Reading an Antibody Interface on a RelE/ParE-Family Toxin

The target is a bacterial toxin of the RelE/ParE family, the toxin half of a type II toxin-antitoxin system. The binder is an antibody Fv with a heavy chain (HC) and a light chain (LC). Residues are numbered sequentially along each chain as shown, not by an antibody scheme.

Target sequence: MHFTFSESASRDVKKLPKNIQKRLRTKLRHCQSAAEPLSFGKRLSKHQVATHRFRVGAYRLLVKQTGQELRILRVRHRKDVYKT

Starting binder, the first template: VH: QVQLVQSGAEVKKPGSSVKVSCKASGGTISNSAVSWVRQAPGQGLEWMGWIITYFELANYAQKFQGRVIITADESSNTAYMELNSLKSEDTAVYYCAKARNKGAGGFPFYINQDLEIWGQGTMVTVSS VL: DIVLTQTPLSLPVSLGDQASISCRSSQSLLDDDGNTNLHWYLQKPGQSPKLLIYKASNRASGVPDRFSGSGSGTDFTLKISRVEAEDLGVYFCSQTKQSFPLTFGAGTKLELK

Co-folded model of the target and the binder:
Amino acid sequence: MHFTFSESASRDVKKLPKNIQKRLRTKLRHCQSAAEPLSFGKRLSKHQVATHRFRVGAYRLLVKQTGQELRILRVRHRKDVYKT
Amino acid sequence: QVQLVQSGAEVKKPGSSVKVSCKASGGTISNSAVSWVRQAPGQGLEWMGWIITYFELANYAQKFQGRVIITADESSNTAYMELNSLKSEDTAVYYCAKARNKGAGGFPFYINQDLEIWGQGTMVTVSS
Amino acid sequence: DIVLTQTPLSLPVSLGDQASISCRSSQSLLDDDGNTNLHWYLQKPGQSPKLLIYKASNRASGVPDRFSGSGSGTDFTLKISRVEAEDLGVYFCSQTKQSFPLTFGAGTKLELK
Repeated sequence: MHFTFSESASRDVKKLPKNIQKRLRTKLRHCQSAAEPLSFGKRLSKHQVATHRFRVGAYRLLVKQTGQELRILRVRHRKDVYKT
Repeated sequence: QVQLVQSGAEVKKPGSSVKVSCKASGGTISNSAVSWVRQAPGQGLEWMGWIITYFELANYAQKFQGRVIITADESSNTAYMELNSLKSEDTAVYYCAKARNKGAGGFPFYINQDLEIWGQGTMVTVSS
Repeated sequence: DIVLTQTPLSLPVSLGDQASISCRSSQSLLDDDGNTNLHWYLQKPGQSPKLLIYKASNRASGVPDRFSGSGSGTDFTLKISRVEAEDLGVYFCSQTKQSFPLTFGAGTKLELK
């Protein structure tokens, strides 16, 4: 499985502090190299678009799985995740 | 203006490997994803894979999984595509291509990219 | 895979003619951000593809205004209002809605009658 970014998620990442961007890089590379990348996330059953949620520090990644693609839709602070 | 310059043509025997380089000038390789696309003689375009250079995340089309390795080296401003276990049907022109850093605000991490900047292509001929 | 079907495969023209090329997608190319992920390229003999239109209707830098793209969802059109000699070659549509794999149409050869 491979991570990709939506346009919205790419803009979200650009706004993050650089240390958080580096943590995101480390986390995504680790998850992508693992035997079960989805084990690092939580399945979402009630979200209209996202299928999983991953965590990096105080931030959460809304992810849509389509086959072997793990598309990051948004990167949001933990306090904002429940708004969508 | 960013340009992509690829390594020269290669003639290979079946079962061997090839590594094509793609050097950026007039800008950085790390400001977008780099895709590799091939075109067999008289055929259409076939996407092989890409690398999200900032995150060093490589993604491969299923057809090439296990045979292709895509890497990038920010210090040399160069991306690479290595194709192993070559067959005669791998005879093609191999292109590197990337988006210009527009729309996504400096780190085009997203997959929905137009390929605005293309290398000149590298002919790889596989024959016995 | 998202299949892109181009018609016609060959389009003979005289210089100054209007030309129209169709691309039909097997799936909607509208993504979760509201982008329509259909792009058009021109490949001249012996050259790399050159981006003409991105996201269905936006001209790439340096592309003349005689080129226009339209369409949404699954049906897309590239138009050339007055064909010039430099416009001859093979036109490809491409989709980036789905990354595994990214796909291209088979091409439309724009050529002189």

All structures and outcomes here are computed, not measured: nobody has made or tested these binders, so every effect on binding is a prediction.

The site combines helices, an edge of strand and nearby loops. Its helices carry many positive charges (Arg11, Lys14, Lys18, Lys22, Arg25, Arg29) around a nonpolar patch of Val13, Leu24 and Leu28, which strand residue Phe5 extends. Glu7 and Glu69 add negative charge. In the starting model, CDR-H2 and CDR-H3 cover most of this surface, while the light chain reaches target His2, Glu7, Ser8, Lys64, Glu69 and Leu73.

Each variant below is compared with the template, meaning the best design so far.

1. The first variant carries HC p.Asn112Trp in CDR-H3 and LC p.Asp33Asn in CDR-L1. It is predicted to be harmless, about equal to the template, which stays as it is. HC Asn112 hydrogen-bonds target Arg71, and Trp112 has no steady contact. LC Asp33 hydrogen-bonds target Ser8 and the backbones of Glu7 and Ser8, and Asn33 loses all of this. One plausible offset is that Asn, being neutral, no longer sets a negative charge beside target Glu7.

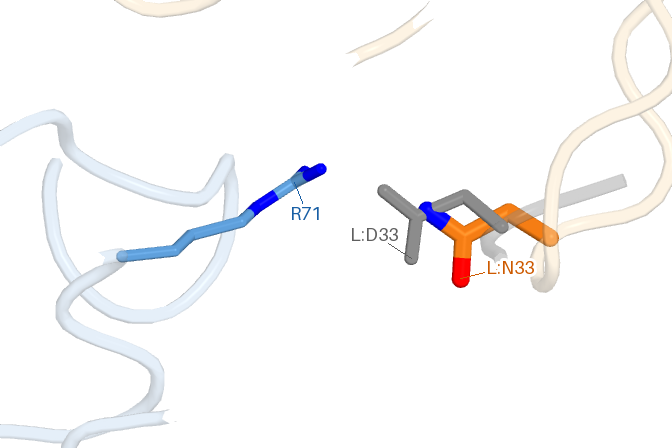
LC p.Asp33Asn with target Arg71, the old binder laid onto the new pose; the old side chain is gray, the new one orange and the target blue. Only one of the repeated predictions is pictured each time, with dashes for its possible hydrogen bonds; the text goes by what most predictions agree on, which may be fewer bonds.

2. Next come HC p.Phe107Ser and HC p.Ile111Val, both in CDR-H3. The pair is computed to be favorable, and this variant becomes the template. HC Phe107 only grazes target Ser10; Ser107 lies lightly against Glu7, Ser10 and Arg11. Position 111 keeps its packing on Thr4. Perhaps a small polar residue suits this polar, charged corner better than an exposed aromatic ring, though the two mutations are not separated.

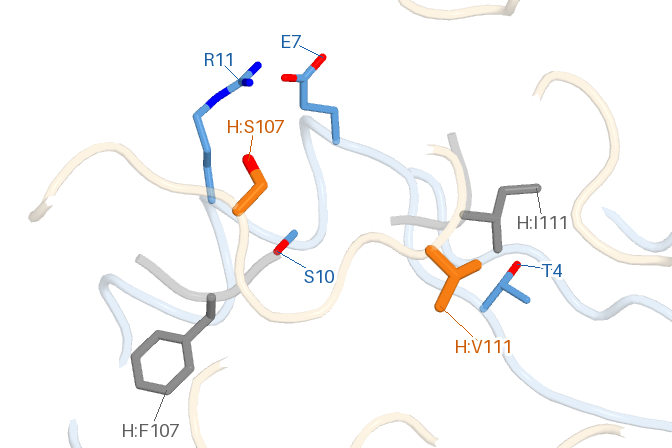
HC p.Phe107Ser and p.Ile111Val with target Thr4, Glu7, Ser10 and Arg11, the old binder laid onto the new pose.

3. HC p.Tyr54Phe in CDR-H2 is paired with HC p.Phe109Tyr in CDR-H3. The variant is predicted to be helpful and is carried forward. Tyr54 packs on target Gln21 and Arg25; Phe54 covers Lys18 and Lys22 as well, and its backbone hydrogen-bonds Arg25. Tyr109 keeps the packing on Phe5 and Val13 and adds a hydrogen bond to Gln21. A likely reason is that the hydroxyl at 109 has a polar partner, while the ring at 54 works mainly by packing.

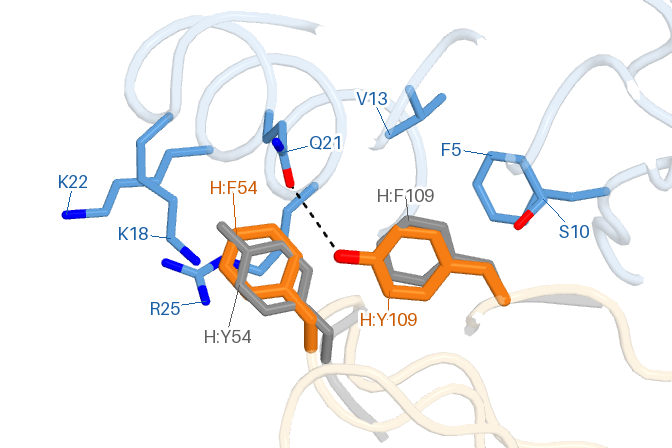
HC p.Phe109Tyr and p.Tyr54Phe with target Phe5, Ser10, Val13, Lys18, Gln21, Lys22 and Arg25.

4. This variant combines HC p.Phe54Val in CDR-H2 with HC p.Tyr110His in CDR-H3. It is computed to be strongly unfavorable, so the template is kept. Phe54 spans Lys18, Gln21, Lys22 and Arg25, whereas Val54 just brushes Arg25. Tyr110 packs on target Ser6 and Glu7, and His110 makes only light contact nearby. LC Asp32 gains a salt bridge with Arg71, which evidently does not compensate. The smaller side chains probably cover too little surface, but the two losses cannot be told apart.

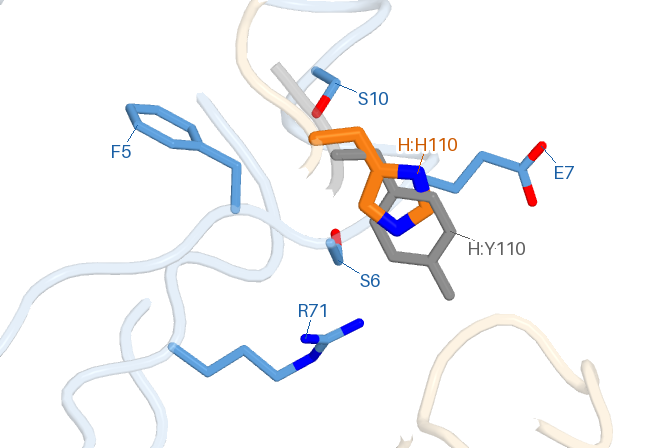
HC p.Tyr110His with target Phe5, Ser6, Glu7, Ser10 and Arg71.

5. HC p.Leu57Ser in CDR-H2 and HC p.Tyr110Ser in CDR-H3 are tried together. The result is predicted to be very harmful, and the template does not change. Leu57 packs on target Leu28, Arg29 and Gln32, but Ser57 touches the surface only lightly. Ser110 likewise gives up the packing of Tyr110 on Ser6 and Glu7. The whole pose shifts. Two small polar residues probably cannot replace the lost nonpolar and aromatic surface.

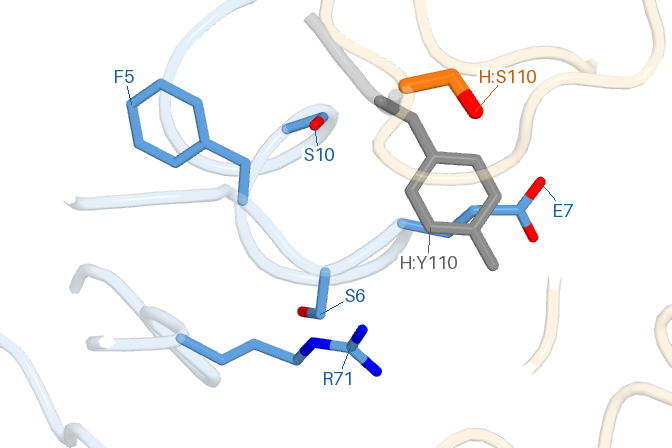
HC p.Tyr110Ser with target Phe5, Ser6, Glu7, Ser10 and Arg71.

6. HC p.Ser107Leu in CDR-H3 joins LC p.Ser99Ala in CDR-L3. Together they are computed to be unfavorable, and the template holds. Ser107 hydrogen-bonds target Arg11; Leu107 packs on Glu7, Ser10 and Arg11 instead. Ala99 loses a hydrogen bond to Glu69. The greasy Leu may be a poor match for such polar neighbors, even though it touches more of them.

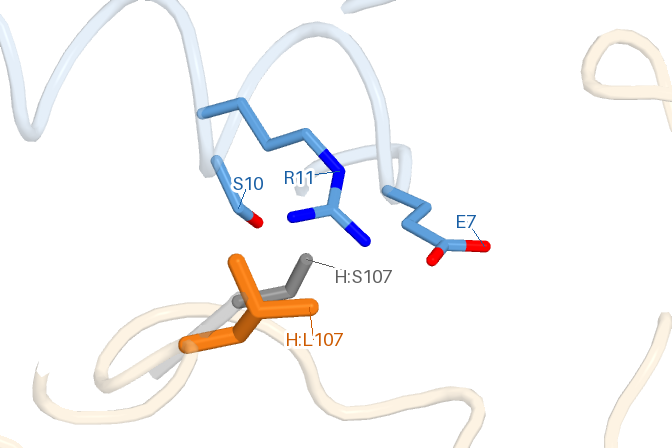
HC p.Ser107Leu with target Glu7, Ser10 and Arg11.

7. Three mutations arrive at once: HC p.Asn31Gly in CDR-H1, HC p.Ile52Lys in CDR-H2 and LC p.Ser99Asp in CDR-L3. The variant is predicted to be harmful, so the template remains. Gly31 loses a hydrogen bond to target Lys14. Ile52 packs on Phe5, and Lys52 does not. Asp99 trades the Glu69 hydrogen bond for one to His2. The pose shifts, and a charged Lys in place of a nonpolar partner for Phe5 is one likely contributor.

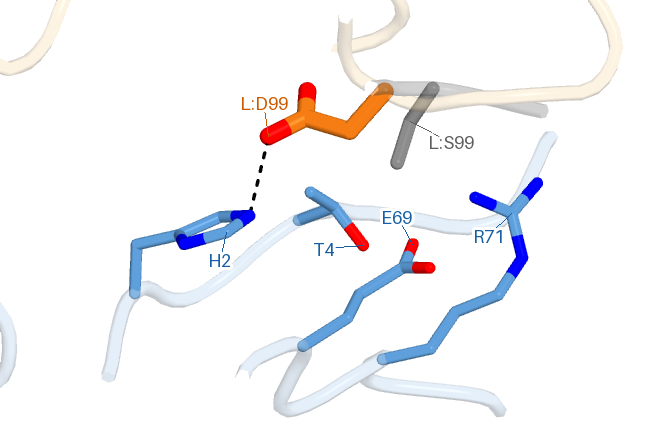
LC p.Ser99Asp with target His2, Thr4, Glu69 and Arg71.

8. HC p.Phe55Ala in CDR-H2, HC p.Tyr110Ser in CDR-H3 and LC p.Ser99Phe in CDR-L3 make up this variant. It is computed to be strongly unfavorable, and the template stands. Phe55 fills the nonpolar patch of target Phe5, Val13, Leu24 and Leu28 and also packs on Arg25; Ala55 reaches only Phe5. HC Phe54 moves toward the gap and leaves Lys18 and Gln21. The loss of a large ring from a nonpolar patch probably matters, but Ser110 and Phe99 lose contacts too.

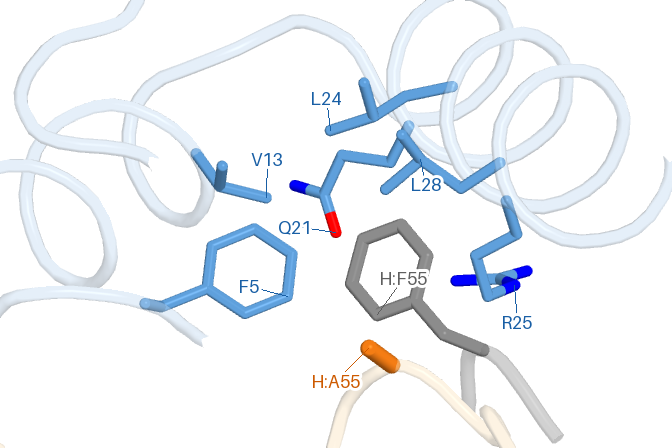
HC p.Phe55Ala with target Phe5, Val13, Gln21, Leu24, Arg25 and Leu28.

9. The mutations here are HC p.Leu57Ile in CDR-H2 with HC p.Tyr109Gln and HC p.Tyr110Gly in CDR-H3. Their combination is predicted to be very harmful; the template is unchanged. Gln109 keeps the backbone hydrogen bond to target Ser10 but loses the packing on Phe5 and Val13 and the hydrogen bond to Gln21. Gly110 has no side chain to pack on Ser6 and Glu7, and Ile57 sits more loosely than Leu57. Removing two aromatic rings is the likeliest cause.

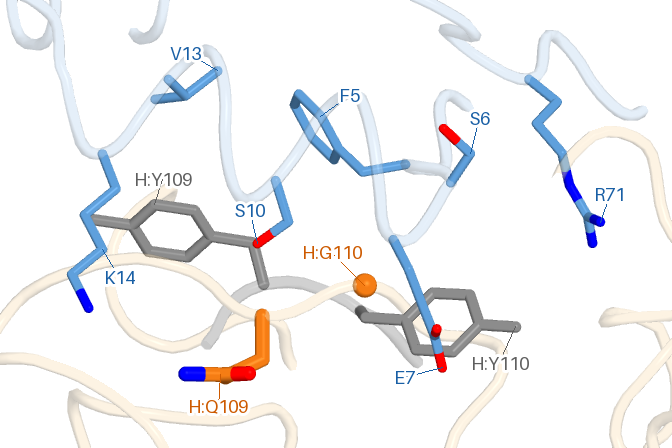
HC p.Tyr109Gln and p.Tyr110Gly with target Phe5, Ser6, Glu7, Ser10, Val13, Lys14 and Arg71.

10. HC p.Ile52Pro in CDR-H2 is combined with LC p.Ser99Arg in CDR-L3. The pair is computed to be unfavorable and is not carried forward. Pro52 has no steady contact where Ile52 packs on target Phe5. Arg99 forms a salt bridge with Glu69 but also lies near Arg71, a like charge that may blunt the gain. The pose shifts, and HC Phe54 leaves Lys18 and Gln21.

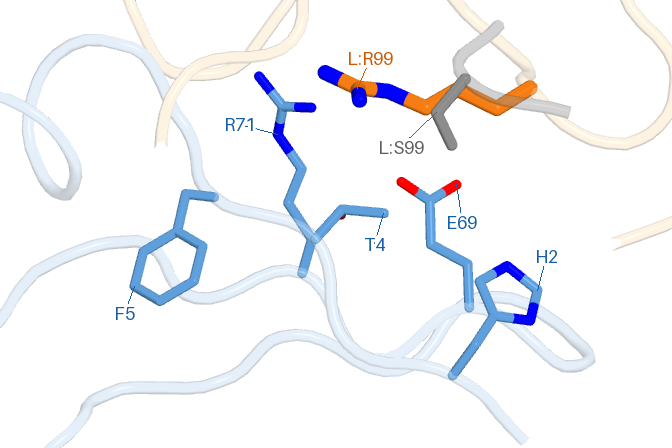
LC p.Ser99Arg with target His2, Thr4, Phe5, Glu69 and Arg71.

11. HC p.Asn31Leu in CDR-H1, HC p.Trp50Lys in CDR-H2 and LC p.Asn35Glu in CDR-L1 are introduced together. The variant is predicted to be very harmful, leaving the template in place. Trp50 packs on target His2 and Thr4, and Lys50 has no steady contact. Leu31 loses the hydrogen bond to Lys14, and Glu35 gives up only a light touch on Glu7. Swapping a broad aromatic side chain for a charged one is a probable factor.

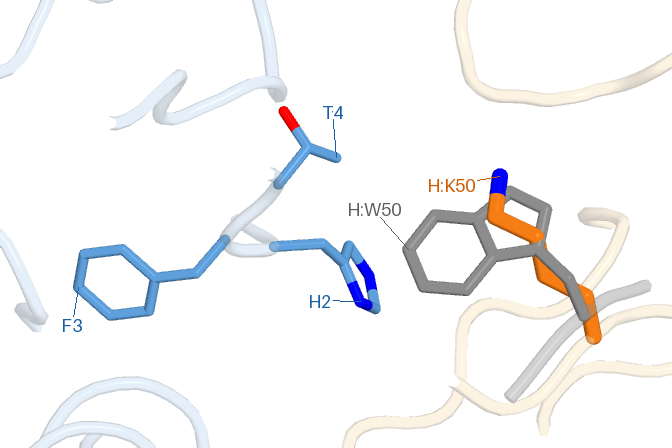
HC p.Trp50Lys with target His2, Phe3 and Thr4.

12. HC p.Asn31Asp in CDR-H1 is paired with LC p.Asp33Glu in CDR-L1. The variant is computed to be favorable and becomes the template. In this model Asp31 has no steady contact, although Asn31 hydrogen-bonds target Lys14. Glu33 hydrogen-bonds Ser8 and the backbones of Glu7 and Ser8, and forms a salt bridge with Arg71, while staying close to the like charge of Glu7. The longer acidic side chain may help by reaching Arg71.

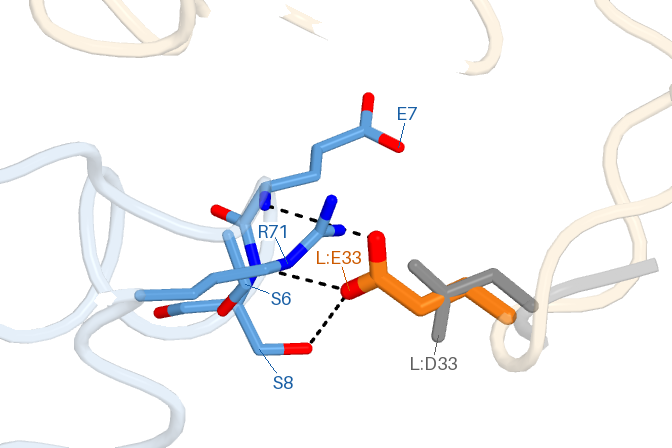
LC p.Asp33Glu with target Ser6, Glu7, Ser8 and Arg71.

13. This variant brings HC p.Ala33Val in CDR-H1, HC p.Gly103Asp in CDR-H3 and LC p.Ser99Ala in CDR-L3. It is predicted to be helpful, and it replaces the template. Neither HC 33 nor HC 103 has a steady target contact before or after. Ala99 loses the hydrogen bond to target Glu69 but packs on Thr4. Elsewhere, HC Asp31 now forms a salt bridge with Lys14, while LC Glu33 loses its own with Arg71. The contacts do not show which mutation helps.

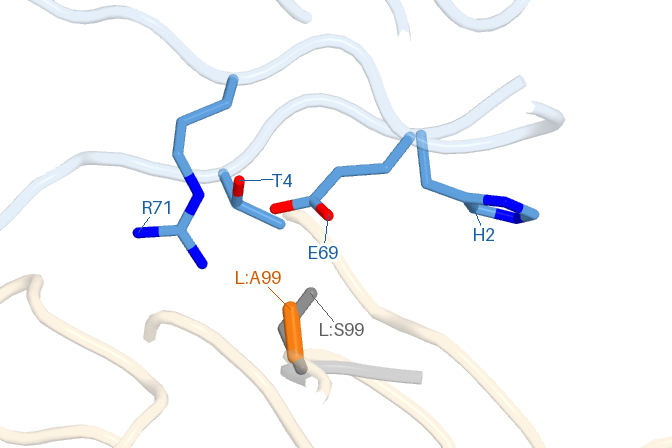
LC p.Ser99Ala with target His2, Thr4, Glu69 and Arg71.

14. HC p.Tyr109Leu and HC p.Tyr110Phe in CDR-H3 accompany LC p.Asp32Val in CDR-L1. The set is computed to be unfavorable, so the template is retained. Leu109 still packs on target Phe5, Ser10 and Val13 but loses Lys14 and the hydrogen bond to Gln21. Phe110 keeps the packing on Ser6 and Glu7, and LC 32 has no steady contact either way. The clearest loss is therefore at 109, where Leu has no polar group to offer Gln21.

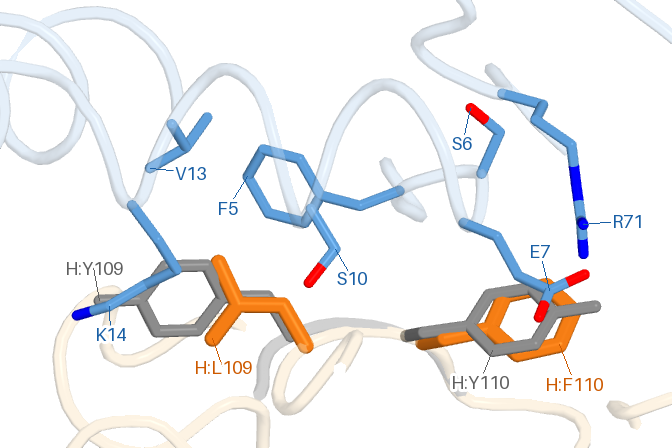
HC p.Tyr109Leu and p.Tyr110Phe with target Phe5, Ser6, Glu7, Ser10, Val13, Lys14 and Arg71.

15. HC p.Phe54Trp in CDR-H2 is tested with HC p.Gly105Glu and HC p.Tyr109Gln in CDR-H3. Together they are predicted to be very harmful, and the template survives. Trp54 leaves target Lys18, Gln21, Lys22 and Arg25 and packs instead on Phe5, Ser10, Val13 and Lys14, surface that Tyr109 covers in the template. Gln109 has no steady contact, and the pose shifts. The bulkier ring may not fit where Phe54 does, but the loss of Tyr109 is an equally good suspect.

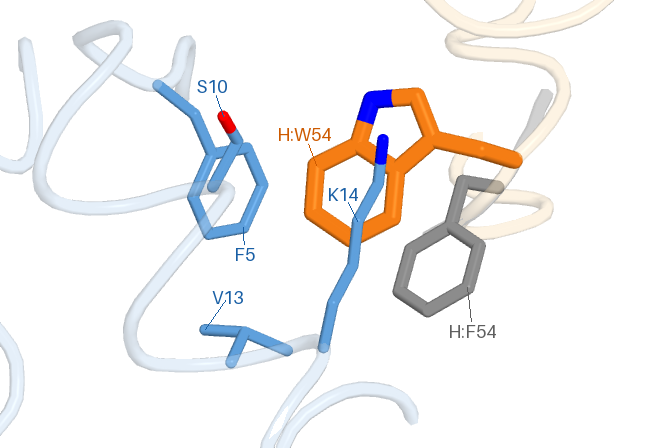
HC p.Phe54Trp with target Phe5, Ser10, Val13 and Lys14, the old binder laid onto the new pose.

16. HC p.Ser107Arg in CDR-H3 and LC p.Ala99Tyr in CDR-L3 form the next pair. The variant is computed to be strongly unfavorable, and the template carries on. Arg107 gains a salt bridge with target Glu7, yet Tyr99 gives up the packing on Thr4, and HC Asp31 loses its salt bridge with Lys14. These contacts do not fully explain so large a drop; Arg107 also brings positive charge to a largely positive site.

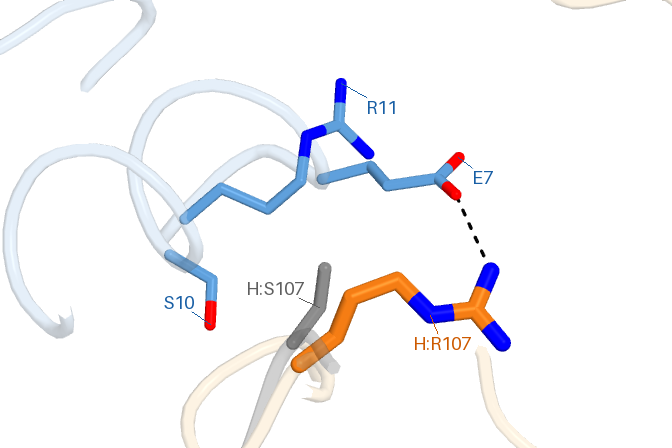
HC p.Ser107Arg with target Glu7, Ser10 and Arg11.

17. HC p.Glu56Gly in CDR-H2 is joined by HC p.Asn101Asp in CDR-H3. The variant is predicted to be harmless, level with the template, which is kept. Glu56 forms a salt bridge with target Arg29, and Gly56 barely meets it. HC 101 has no steady contact in either form. HC Phe55 gains a backbone hydrogen bond to Arg29, and HC Asn59 gains a hydrogen bond to His2, which may offset part of the loss.

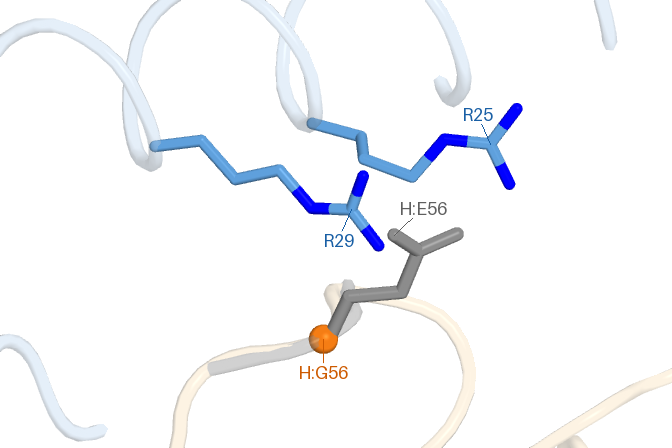
HC p.Glu56Gly with target Arg25 and Arg29.

The overall best is the variant from paragraph 13, predicted to be far better than the starting binder.

Final binder: VH: QVQLVQSGAEVKKPGSSVKVSCKASGGTISDSVVSWVRQAPGQGLEWMGWIITFFELANYAQKFQGRVIITADESSNTAYMELNSLKSEDTAVYYCAKARNKDAGGSPYYVNQDLEIWGQGTMVTVSS VL: DIVLTQTPLSLPVSLGDQASISCRSSQSLLDDEGNTNLHWYLQKPGQSPKLLIYKASNRASGVPDRFSGSGSGTDFTLKISRVEAEDLGVYFCSQTKQAFPLTFGAGTKLELK

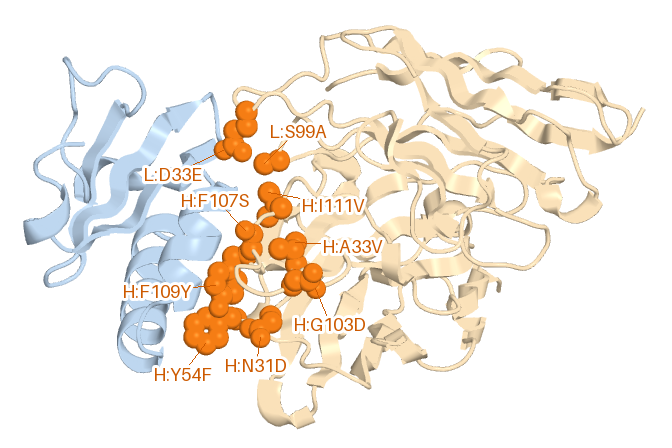
The whole final complex, target pale blue and binder pale orange, with side chains that differ from the start shown as orange spheres.

What this target wants from a binder

Every variant changes at least two residues, so these lessons describe what the predictions favor, not proven single effects. The heavy chain carries most of the interface. At HC 54, Phe is favored across target Lys18, Gln21, Lys22 and Arg25; the variants with Val or Trp there fare far worse. At HC 55, a large aromatic fills the nonpolar patch around Phe5, Val13, Leu24 and Leu28. HC 50 favors Trp over Lys, HC 52 favors Ile over Lys or Pro, and HC 57 favors Leu over Ser or Ile.

In CDR-H3, HC 109 favors Tyr, which both packs and hydrogen-bonds Gln21; Gln and Leu appear only in losing variants. HC 110 needs an aromatic ring to pack on Ser6 and Glu7: His, Ser and Gly lose that packing, while Phe keeps it in a variant that loses for reasons not isolated. HC 107 favors small, polar Ser over Phe, Leu or Arg.

Acidic residues suit HC 31, near Lys14, and LC 33, near Arg71, though neither salt bridge appears in every model. LC 99 seems to prefer something small: Ala sits in the best design but also in one losing variant, and Asp, Phe, Arg and Tyr appear only in losing ones. HC 56 and HC 112 look more tolerant, since losing their polar contacts leaves the prediction about level.

The main things to avoid are trimming the aromatic and nonpolar side chains of CDR-H2 and CDR-H3, placing Lys where Trp50 or Ile52 packs, and counting on one new salt bridge to repay lost packing.